# A nanobody against plastocyanin, mutation by mutation

The target is plastocyanin from Gammaproteobacteria: MIRMSPTLLCGMLLVLATGVRAGGEPVEITIRDYAFQPAAITVPAGTTVRWVNREKRQYHSVWFEALGEPEPDYIFPEESYERSFDSPGEFPYRCGPHPEMRGMVTVSE

The starting nanobody, numbered sequentially along the chain like the target: EVQLVESGGGLVQAGGSLRLSCVASGITFSSHVIAWYRQPPGNERDWVATIVGSRTYYADSVKGRFTVSRDNAKNTLYLQMNSLEPEDTATYYCWDFNRGIWGQGTLVTVSS

In silico complex, binder last:
């Protein structure tokens, strides 16, 4: 009498769960050379964006100052910051310590 | 050439009102993220107010006293400043985030 594998049942449950997947891996922005790379991106609503600090020694931040948000914590070398964008719109940001470092996230429907 | 030109600054007594204008040429204002900044004498530029599409945002120090608005037909950004205080004394600049450009500024002096 052959028993059905618990692995097959778990596999079927995972397949059913994968029918409602969150949007894949985050879209990455590299922070290097006192710049956000790329400085401007367009992503669909529901996207998570990840800023990765690839400087050797310099900390930075991602500050949505012009949207009335408080200055966030610093991002040290090899650290990252993530933010999900659920609503369409335009989201200008800057580095806190470096006001000339600017970026824009445009969120499409 | 793309330019932003501010106007409407001047001397006003505390409690008074002024309306600043920022006229743009060479851009389509309606699709841009545009903000007002100010630079008090001897200090750095500070964010004041932003307009993004139909949404507006204000620094805590001006909330309830200042109103940002836009007339797309005239390619003009406005800042209505009410209940002015001496601490509002600054050169006021408009800033276009999409083009990375400043205007030349307009001086506002609020006397006590």
């Amino acid at each position: 009498m052959i028993r059905m594998s618990p692995t097959l049942l778990c596999g079927m449950l995972l397949v059913l769960a994968t029918g409602v997947r969150a949007g894949g891996e985050p879209v990455e922005i590299t922070i290097r050379d006192y710049a956000f790379q790329p400085a401007a991106i367009t992503v669909p609503a529901g996207t998570t964006v990840r800023w990765v600090n690839r400087e050797k020694r310099q900390y930075h931040s991602v500050w949505f100052e012009a949207l009335g948000e408080p200055e966030p914590d610093y991002i040290f070398p090899e650290e990252s910051y993530e933010r999900s964008f659920d609503s369409p719109g335009e989201f200008p940001y800057r580095c806190g310590p470096h006001p000339e470092m600017r970026g824009m996230v445009t969120v499409s429907e | 050439e793309v330019q932003l030109v501010e106007s409407g600054g001047g001397l006003v007594q505390a409690g008074g009102s002024l309306r600043l204008s920022c006229v743009a040429s060479g851009i389509t204002f309606s699709s841009h993220v545009i903000a007002w900044y100010r630079q008090p004498p001897g200090n750095e530029r500070d964010w004041v107010a932003t307009i993004v599409g139909s949404r507006t945002y204000y620094a805590d120090s001006v909330k309830g006293r200042f109103t940002v608005s836009r007339d797309n037909a005239k390619n003009t950004l406005y800042l209505q400043m009410n209940s002015l205080e001496p601490e509002d004394t600054a050169t006021y600049y408009c800033w276009d985030f999409n083009r990375g450009i400043w205007g030349q500024g307009t001086l506002v002096t609020v006397s006590s």

All structures here are computed models, and every binding outcome is a prediction drawn from them, not a measurement.

## Step 1: G53K + G100Y

With G53K + G100Y, predicted binding was essentially unchanged. Neither glycine, 53 in CDR2 or 100 in CDR3, had made a steady contact. The nanobody adopted a different pose, in which Y100 hydrogen-bonded to target Y34 while K53 found no partner. The new bond brought no net gain, and the starting design remained the parent sequence.

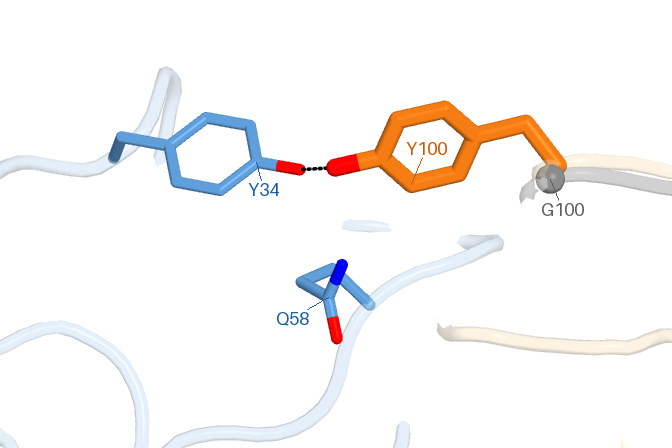
G100Y near target Y34 and Q58, with the old binder laid onto the new pose; in close-ups, old side chains are gray, new ones orange and target residues blue. Dashes in these pictures mark polar contacts in a single prediction; the description keeps to bonds found in a majority of the models.

## Step 2: T50N + Y57M + N98L

The T50N + Y57M + N98L variant was predicted to bind far more weakly and was discarded. In the parent's CDR2, T50 had rested against target A66 and hydrogen-bonded to its backbone, while Y57 lay against target L67. N98 in CDR3 had only grazed target M104. The variant had no reliable pose, possibly because two contacts with the same target loop were disturbed at once.

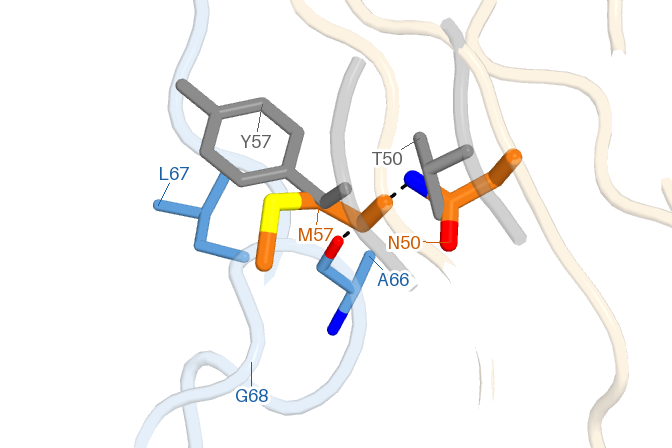
Y57M and T50N beside target A66, L67 and G68.

## Step 3: S31H + R55N + F97V

S31H + R55N + F97V sharply reduced predicted binding, and no trustworthy complex emerged. S31 in CDR1 and R55 in CDR2 had been marginal, both brushing target E90. F97 in CDR3, however, had set its ring against target A66 and P92. Valine is too short to replace that surface, making F97V a plausible but unproven cause. The parent was retained.

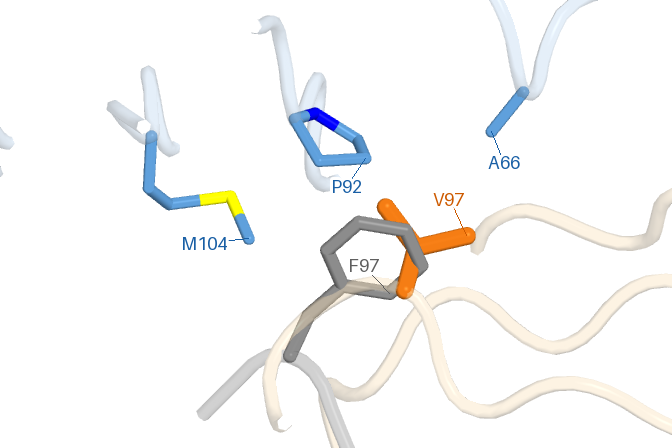
F97V with target A66, P92 and M104.

## Step 4: F97W + N98W

The CDR3 pair F97W + N98W was predicted to bind much worse and was dropped. It enlarged both the ring touching target A66 and P92 and the small neighbor skirting target M104. Two adjacent indoles may have crowded the loop, but without a dependable pose their effects could not be separated.

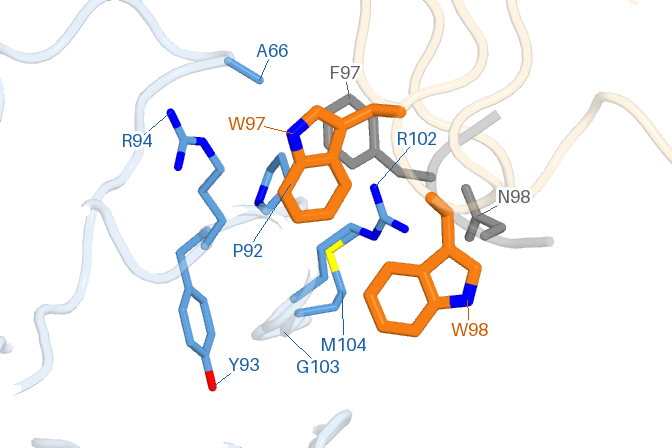
F97W and N98W with target A66, P92, Y93, R94, R102, G103 and M104.

## Step 5: T50K + R55Y

After T50K + R55Y, predicted binding fell steeply, and the parent stayed in place. R55 had only skimmed target P88, G89 and E90, whereas T50 had held a short hydrogen bond to the target's A66 backbone. A long, charged lysine is a poor substitute for a compact hydroxyl-bearing side chain. The variant could not be placed with confidence, so this remained an inference.

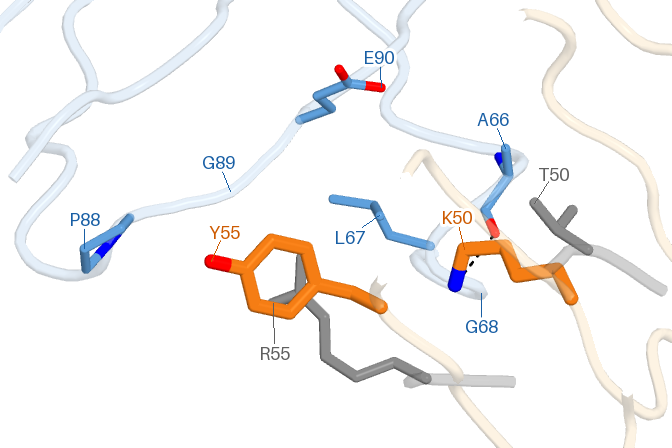
T50K and R55Y with target A66 to G68 and P88 to E90.

## Step 6: S31P + R55E

S31P + R55E was predicted to bind far worse, gave no credible pose and was rejected. Both original residues had made only glancing contact, so lost contacts explained little. Proline may have distorted CDR1, or glutamate may have been repelled by nearby target E90.

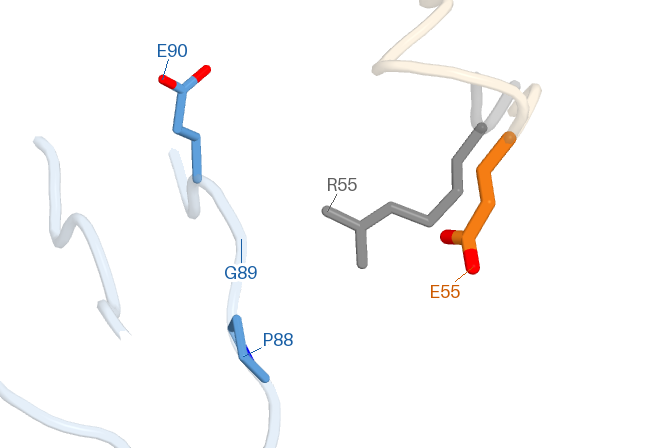
R55E near target P88, G89 and E90, with the variant laid onto the earlier design's pose.

## Step 7: F97W + G100Y

F97W + G100Y was predicted to bind more tightly and became the parent sequence. W97 kept the phenylalanine's contacts with target A66 and P92 and extended them to Y93, R94 and R102. It also hydrogen-bonded to target E65 and, through a backbone interaction, to R102. Where glycine had offered nothing, Y100 lay against target E65 and R94 and hydrogen-bonded to both. Tryptophan and tyrosine each combine a broad ring with a polar group, which suits a patch where nonpolar and charged residues meet.

The pose shifted as well. Framework W47 exchanged target E65 for L67, V52 reached target P92, and R55 bonded to the target's P88 backbone, while V33 left target E90 and M104. Neither mutation had helped with its earlier partner, in steps 1 and 4, so the two may have worked together.

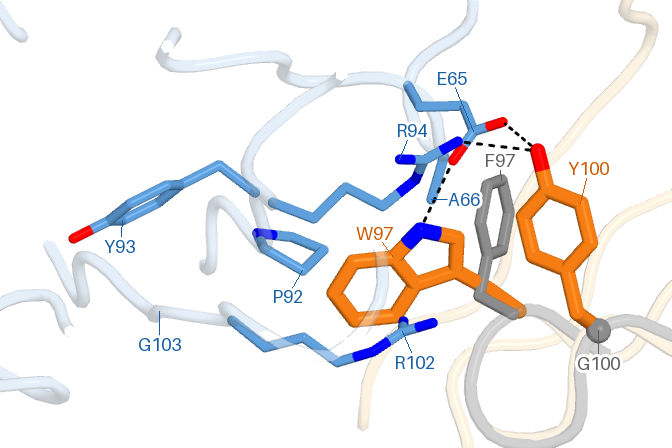
F97W and G100Y with target E65, A66, P92 to R94, R102 and G103, the old binder laid onto the new pose.

## Step 8: Y57L + Y100R

Predicted binding was greatly reduced by Y57L + Y100R, which was not kept. In the new parent, Y57 both touched target L67 and hydrogen-bonded to the target's E90 backbone, and leucine has no hydroxyl for such a bond. Arginine at 100 might have paired with target E65, but would also have faced the like charge of R94. No reliable pose was available to test either idea.

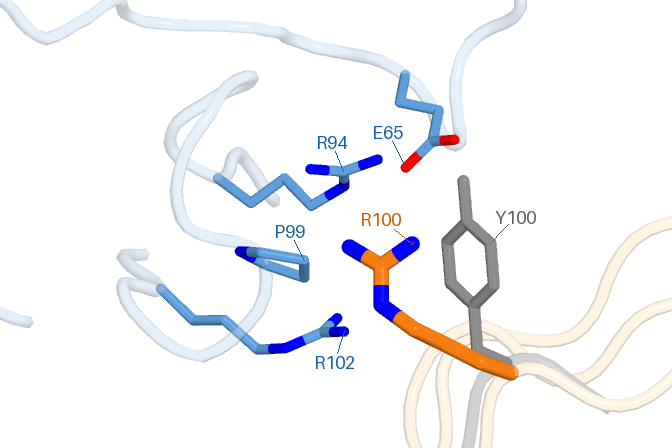
Y100R with target E65, R94, P99 and R102, the variant laid onto the earlier design's pose.

## Step 9: R55N + Y57H + W97Q

R55N + Y57H + W97Q was predicted to bind much more weakly, and its placement was uncertain. All three replaced residues had hydrogen-bonded to the target. The smaller substitutes were still polar, but probably lacked the reach, and glutamine could hardly cover the indole's footprint across target A66, P92 to R94 and R102. The parent was kept.

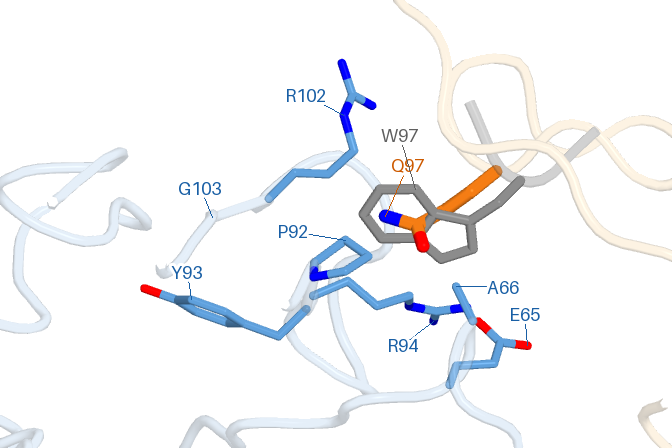
W97Q with target E65, A66, P92 to R94, R102 and G103.

## Step 10: V52I + W97Y + Y100F

The conservative set V52I + W97Y + Y100F was predicted to bind far worse and was set aside. I52 touched target E90 and P92, just as valine had. Y97 retained target A66, P92 and a hydrogen bond to R102, but lost E65, Y93 and R94. F100, lacking the hydroxyl, moved from target E65 and R94 to A39, R102 and G103.

In the shifted pose, binder Y37 bonded to target E65 and V33 regained its old contacts, while W47 left target L67 and R55 left P88. Aromatic character alone was apparently not enough at 97 and 100.

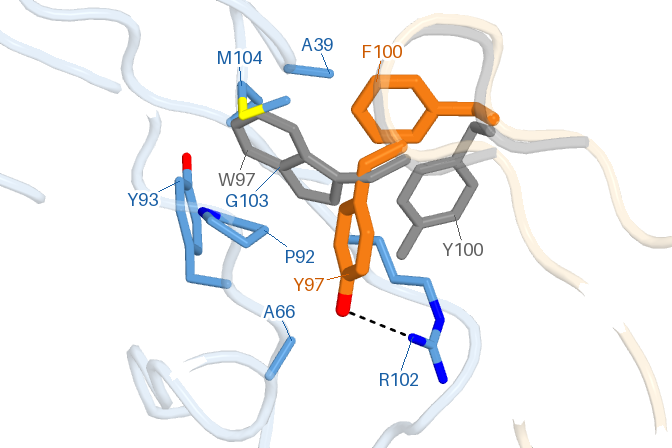
W97Y and Y100F with target A39, A66, P92, Y93 and R102 to M104, the old binder laid onto the new pose.

## Step 11: Y57T + W95V

Y57T + W95V caused a large drop in predicted binding and went no further. Y57 had spanned target L67 and E90, and W95 in CDR3 had covered target E65 and A66. Short, branched replacements probably left gaps at both sites, although the variant yielded no dependable structure.

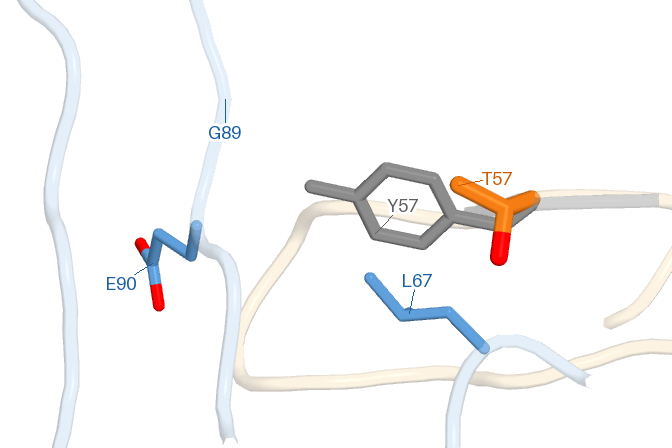
Y57T near target L67, G89 and E90, with the variant laid onto the earlier design's pose.

## Step 12: I34M + W97Y + Y100G

With I34M + W97Y + Y100G, the nanobody was predicted to bind far more weakly, and the parent again stood. I34 in CDR1 had made no steady contact. The other two mutations removed the side chains that gripped target E65 and R94, a likelier reason why no convincing pose was found.

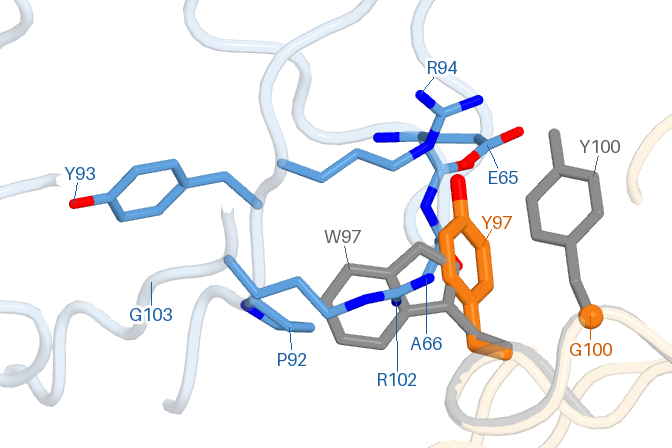
W97Y and Y100G with target E65, A66, P92 to R94, R102 and G103, the variant laid onto the earlier design's pose.

## Step 13: G53A + Y57T + Y100Q

G53A + Y57T + Y100Q was predicted to bind much worse and was abandoned. A53, like glycine, only brushed target E90. T57 lost the bond to the target's E90 backbone and scarcely reached L67. Q100 hovered near target R94, P99 and R102 without reproducing the tyrosine's hydrogen bonds, and W97 lost its backbone bond to target R102. Polar groups without the supporting rings seemed unable to hold these sites.

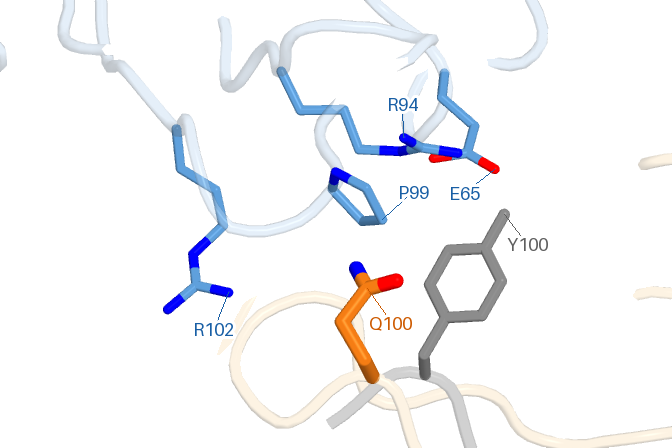
Y100Q with target E65, R94, P99 and R102.

## Step 14: T50L + W95S

For T50L + W95S, predicted binding was greatly reduced, so the parent was retained. Leucine could not supply the threonine hydroxyl for the target's A66 backbone, and serine offered little of the tryptophan's surface against target E65 and A66. Both mutations probably loosened the hold on this loop, though the pose was too uncertain to show it.

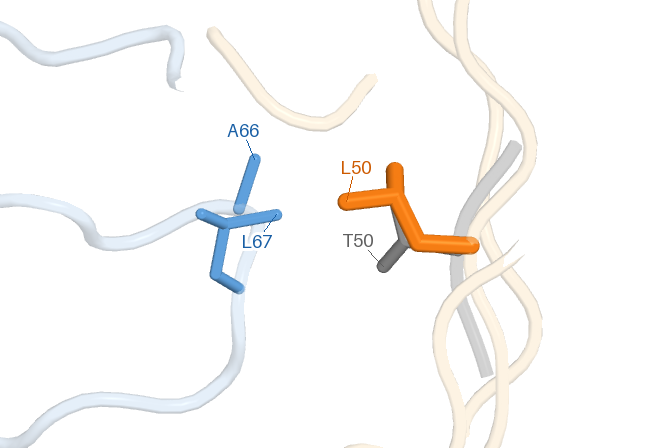
T50L beside target A66 and L67, with the variant laid onto the earlier design's pose.

## Step 15: S31E + R55V

S31E + R55V improved predicted binding and was carried forward as the parent sequence. Position 31 made no steady contact before or after. R55 had lain along target P88 and G89 and bonded to the P88 backbone, whereas V55 sat against target E90. The contacts did not readily explain the gain, since a hydrogen bond was lost. A compact valine may cost less to immobilize than a flexible arginine, but neither mutation was tried alone.

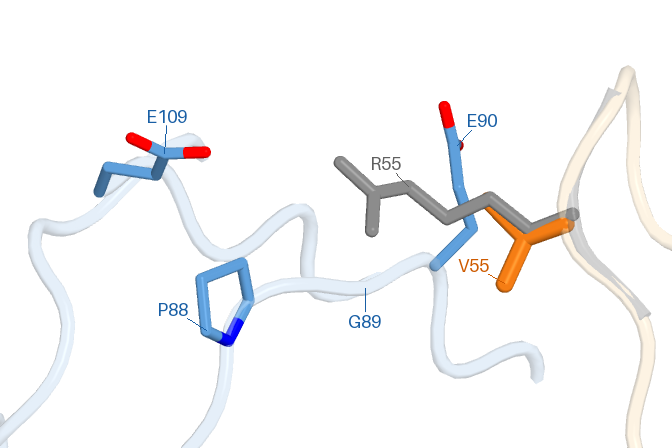
R55V with target P88, G89, E90 and E109.

## Step 16: W97Y + Y100G

W97Y + Y100G was predicted to bind far more weakly and was not adopted. Y97 kept target A66, P92 and the backbone bond to R102, but lost Y93, R94 and the hydrogen bond to E65. G100 gave up both tyrosine hydrogen bonds and only grazed target R102. With no third mutation present, this step tied the loss to the CDR3 pair, without dividing it between them.

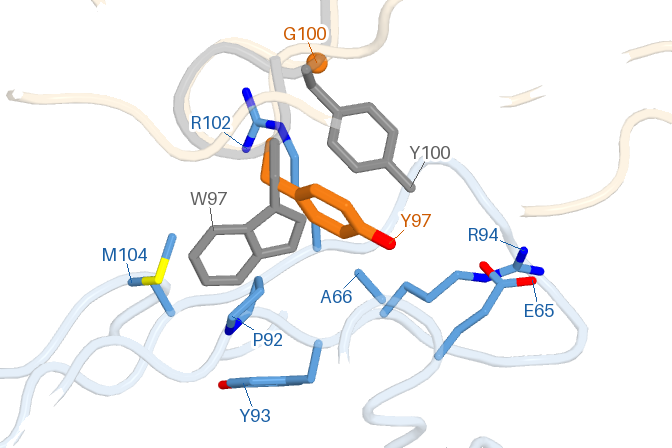
W97Y and Y100G with target E65, A66, P92 to R94, R102 and M104, the old binder laid onto the new pose.

## Step 17: V33L + W95D

V33L + W95D was predicted to bind much worse, leaving the parent unchanged. L33 in CDR1 added target M104 to the valine's contact with P92, and D95 traded the tryptophan's contact with target E65 for a salt bridge to R102. The pose shifted, bringing binder Y37 and W47 to target E65, but W47 lost target L67, V52 lost P92, and Y57 lost its bond to E90. The new salt bridge apparently could not offset the missing indole and the rearrangement.

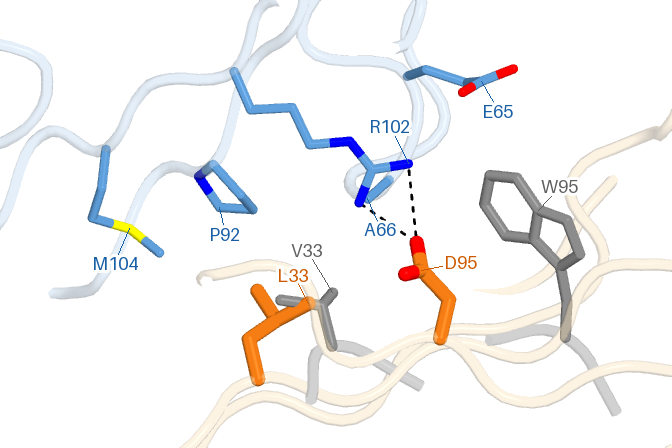
V33L and W95D with target E65, A66, P92, R102 and M104.

## Step 18: F29I + G53K + S54T

F29I + G53K + S54T was predicted to bind better and became the parent sequence. Positions 29 in CDR1 and 54 in CDR2 made no steady contact in either form. K53, replacing a glycine with no partner, lay against target E90 and formed a salt bridge with it. This was the most direct explanation, though indirect effects of the other mutations could not be excluded. The same lysine had found no partner in the different pose of step 1, suggesting that its value depended on how the nanobody was seated.

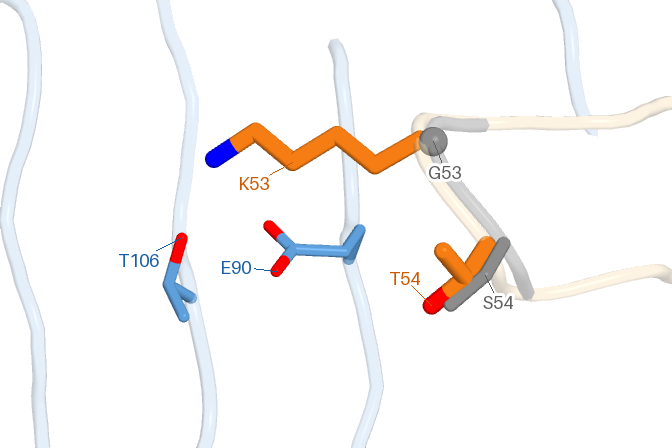
G53K and S54T with target E90 and T106.

## The resulting design

The best design came from step 18 and carried F29I + S31E + G53K + S54T + R55V + F97W + G100Y. It was predicted to bind far more tightly than the starting nanobody, with a confidently modeled interface.

Its sequence was: EVQLVESGGGLVQAGGSLRLSCVASGITISEHVIAWYRQPPGNERDWVATIVKTVTYYADSVKGRFTVSRDNAKNTLYLQMNSLEPEDTATYYCWDWNRYIWGQGTLVTVSS

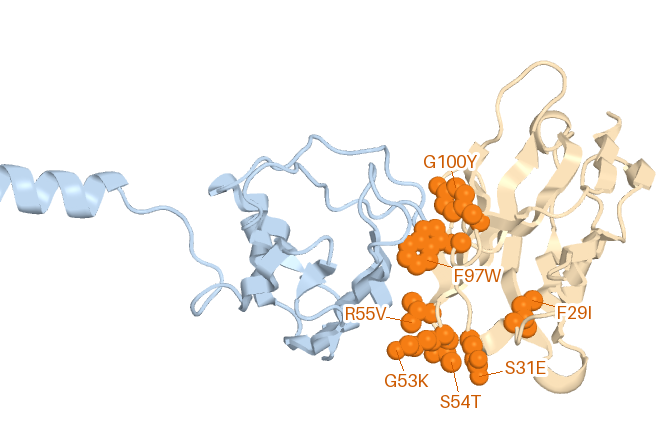
The whole final complex, with the target pale blue, the binder pale orange and side chains that differ from the start as orange spheres.

## What this target wants from a binder

The predictions favored large aromatic side chains with hydrogen-bonding groups in CDR3. W97 covered target A66, P92 to R94 and R102 while bonding to E65, Y100 engaged both E65 and R94, and W95 added contact with E65.

Along the target's E65 to G68 loop, they favored a small hydroxyl-bearing T50 for the A66 backbone, framework W47 against L67 and G68, and Y57 reaching from L67 to the E90 backbone. Along the target's G89 to P92 strand, they favored compact valines at binder positions 33, 52 and 55, with a positive K53 opposite E90.

The predictions disfavored variants that replaced T50, shrank the rings at 57, 95 or 97, or removed the tyrosine at 100, even when a new hydrogen bond or salt bridge appeared. Combinations containing a bulky nonpolar residue at 98, or P31 with E55, also fared poorly. Because mutations always came in groups, these preferences were better supported for the combinations than for any single residue.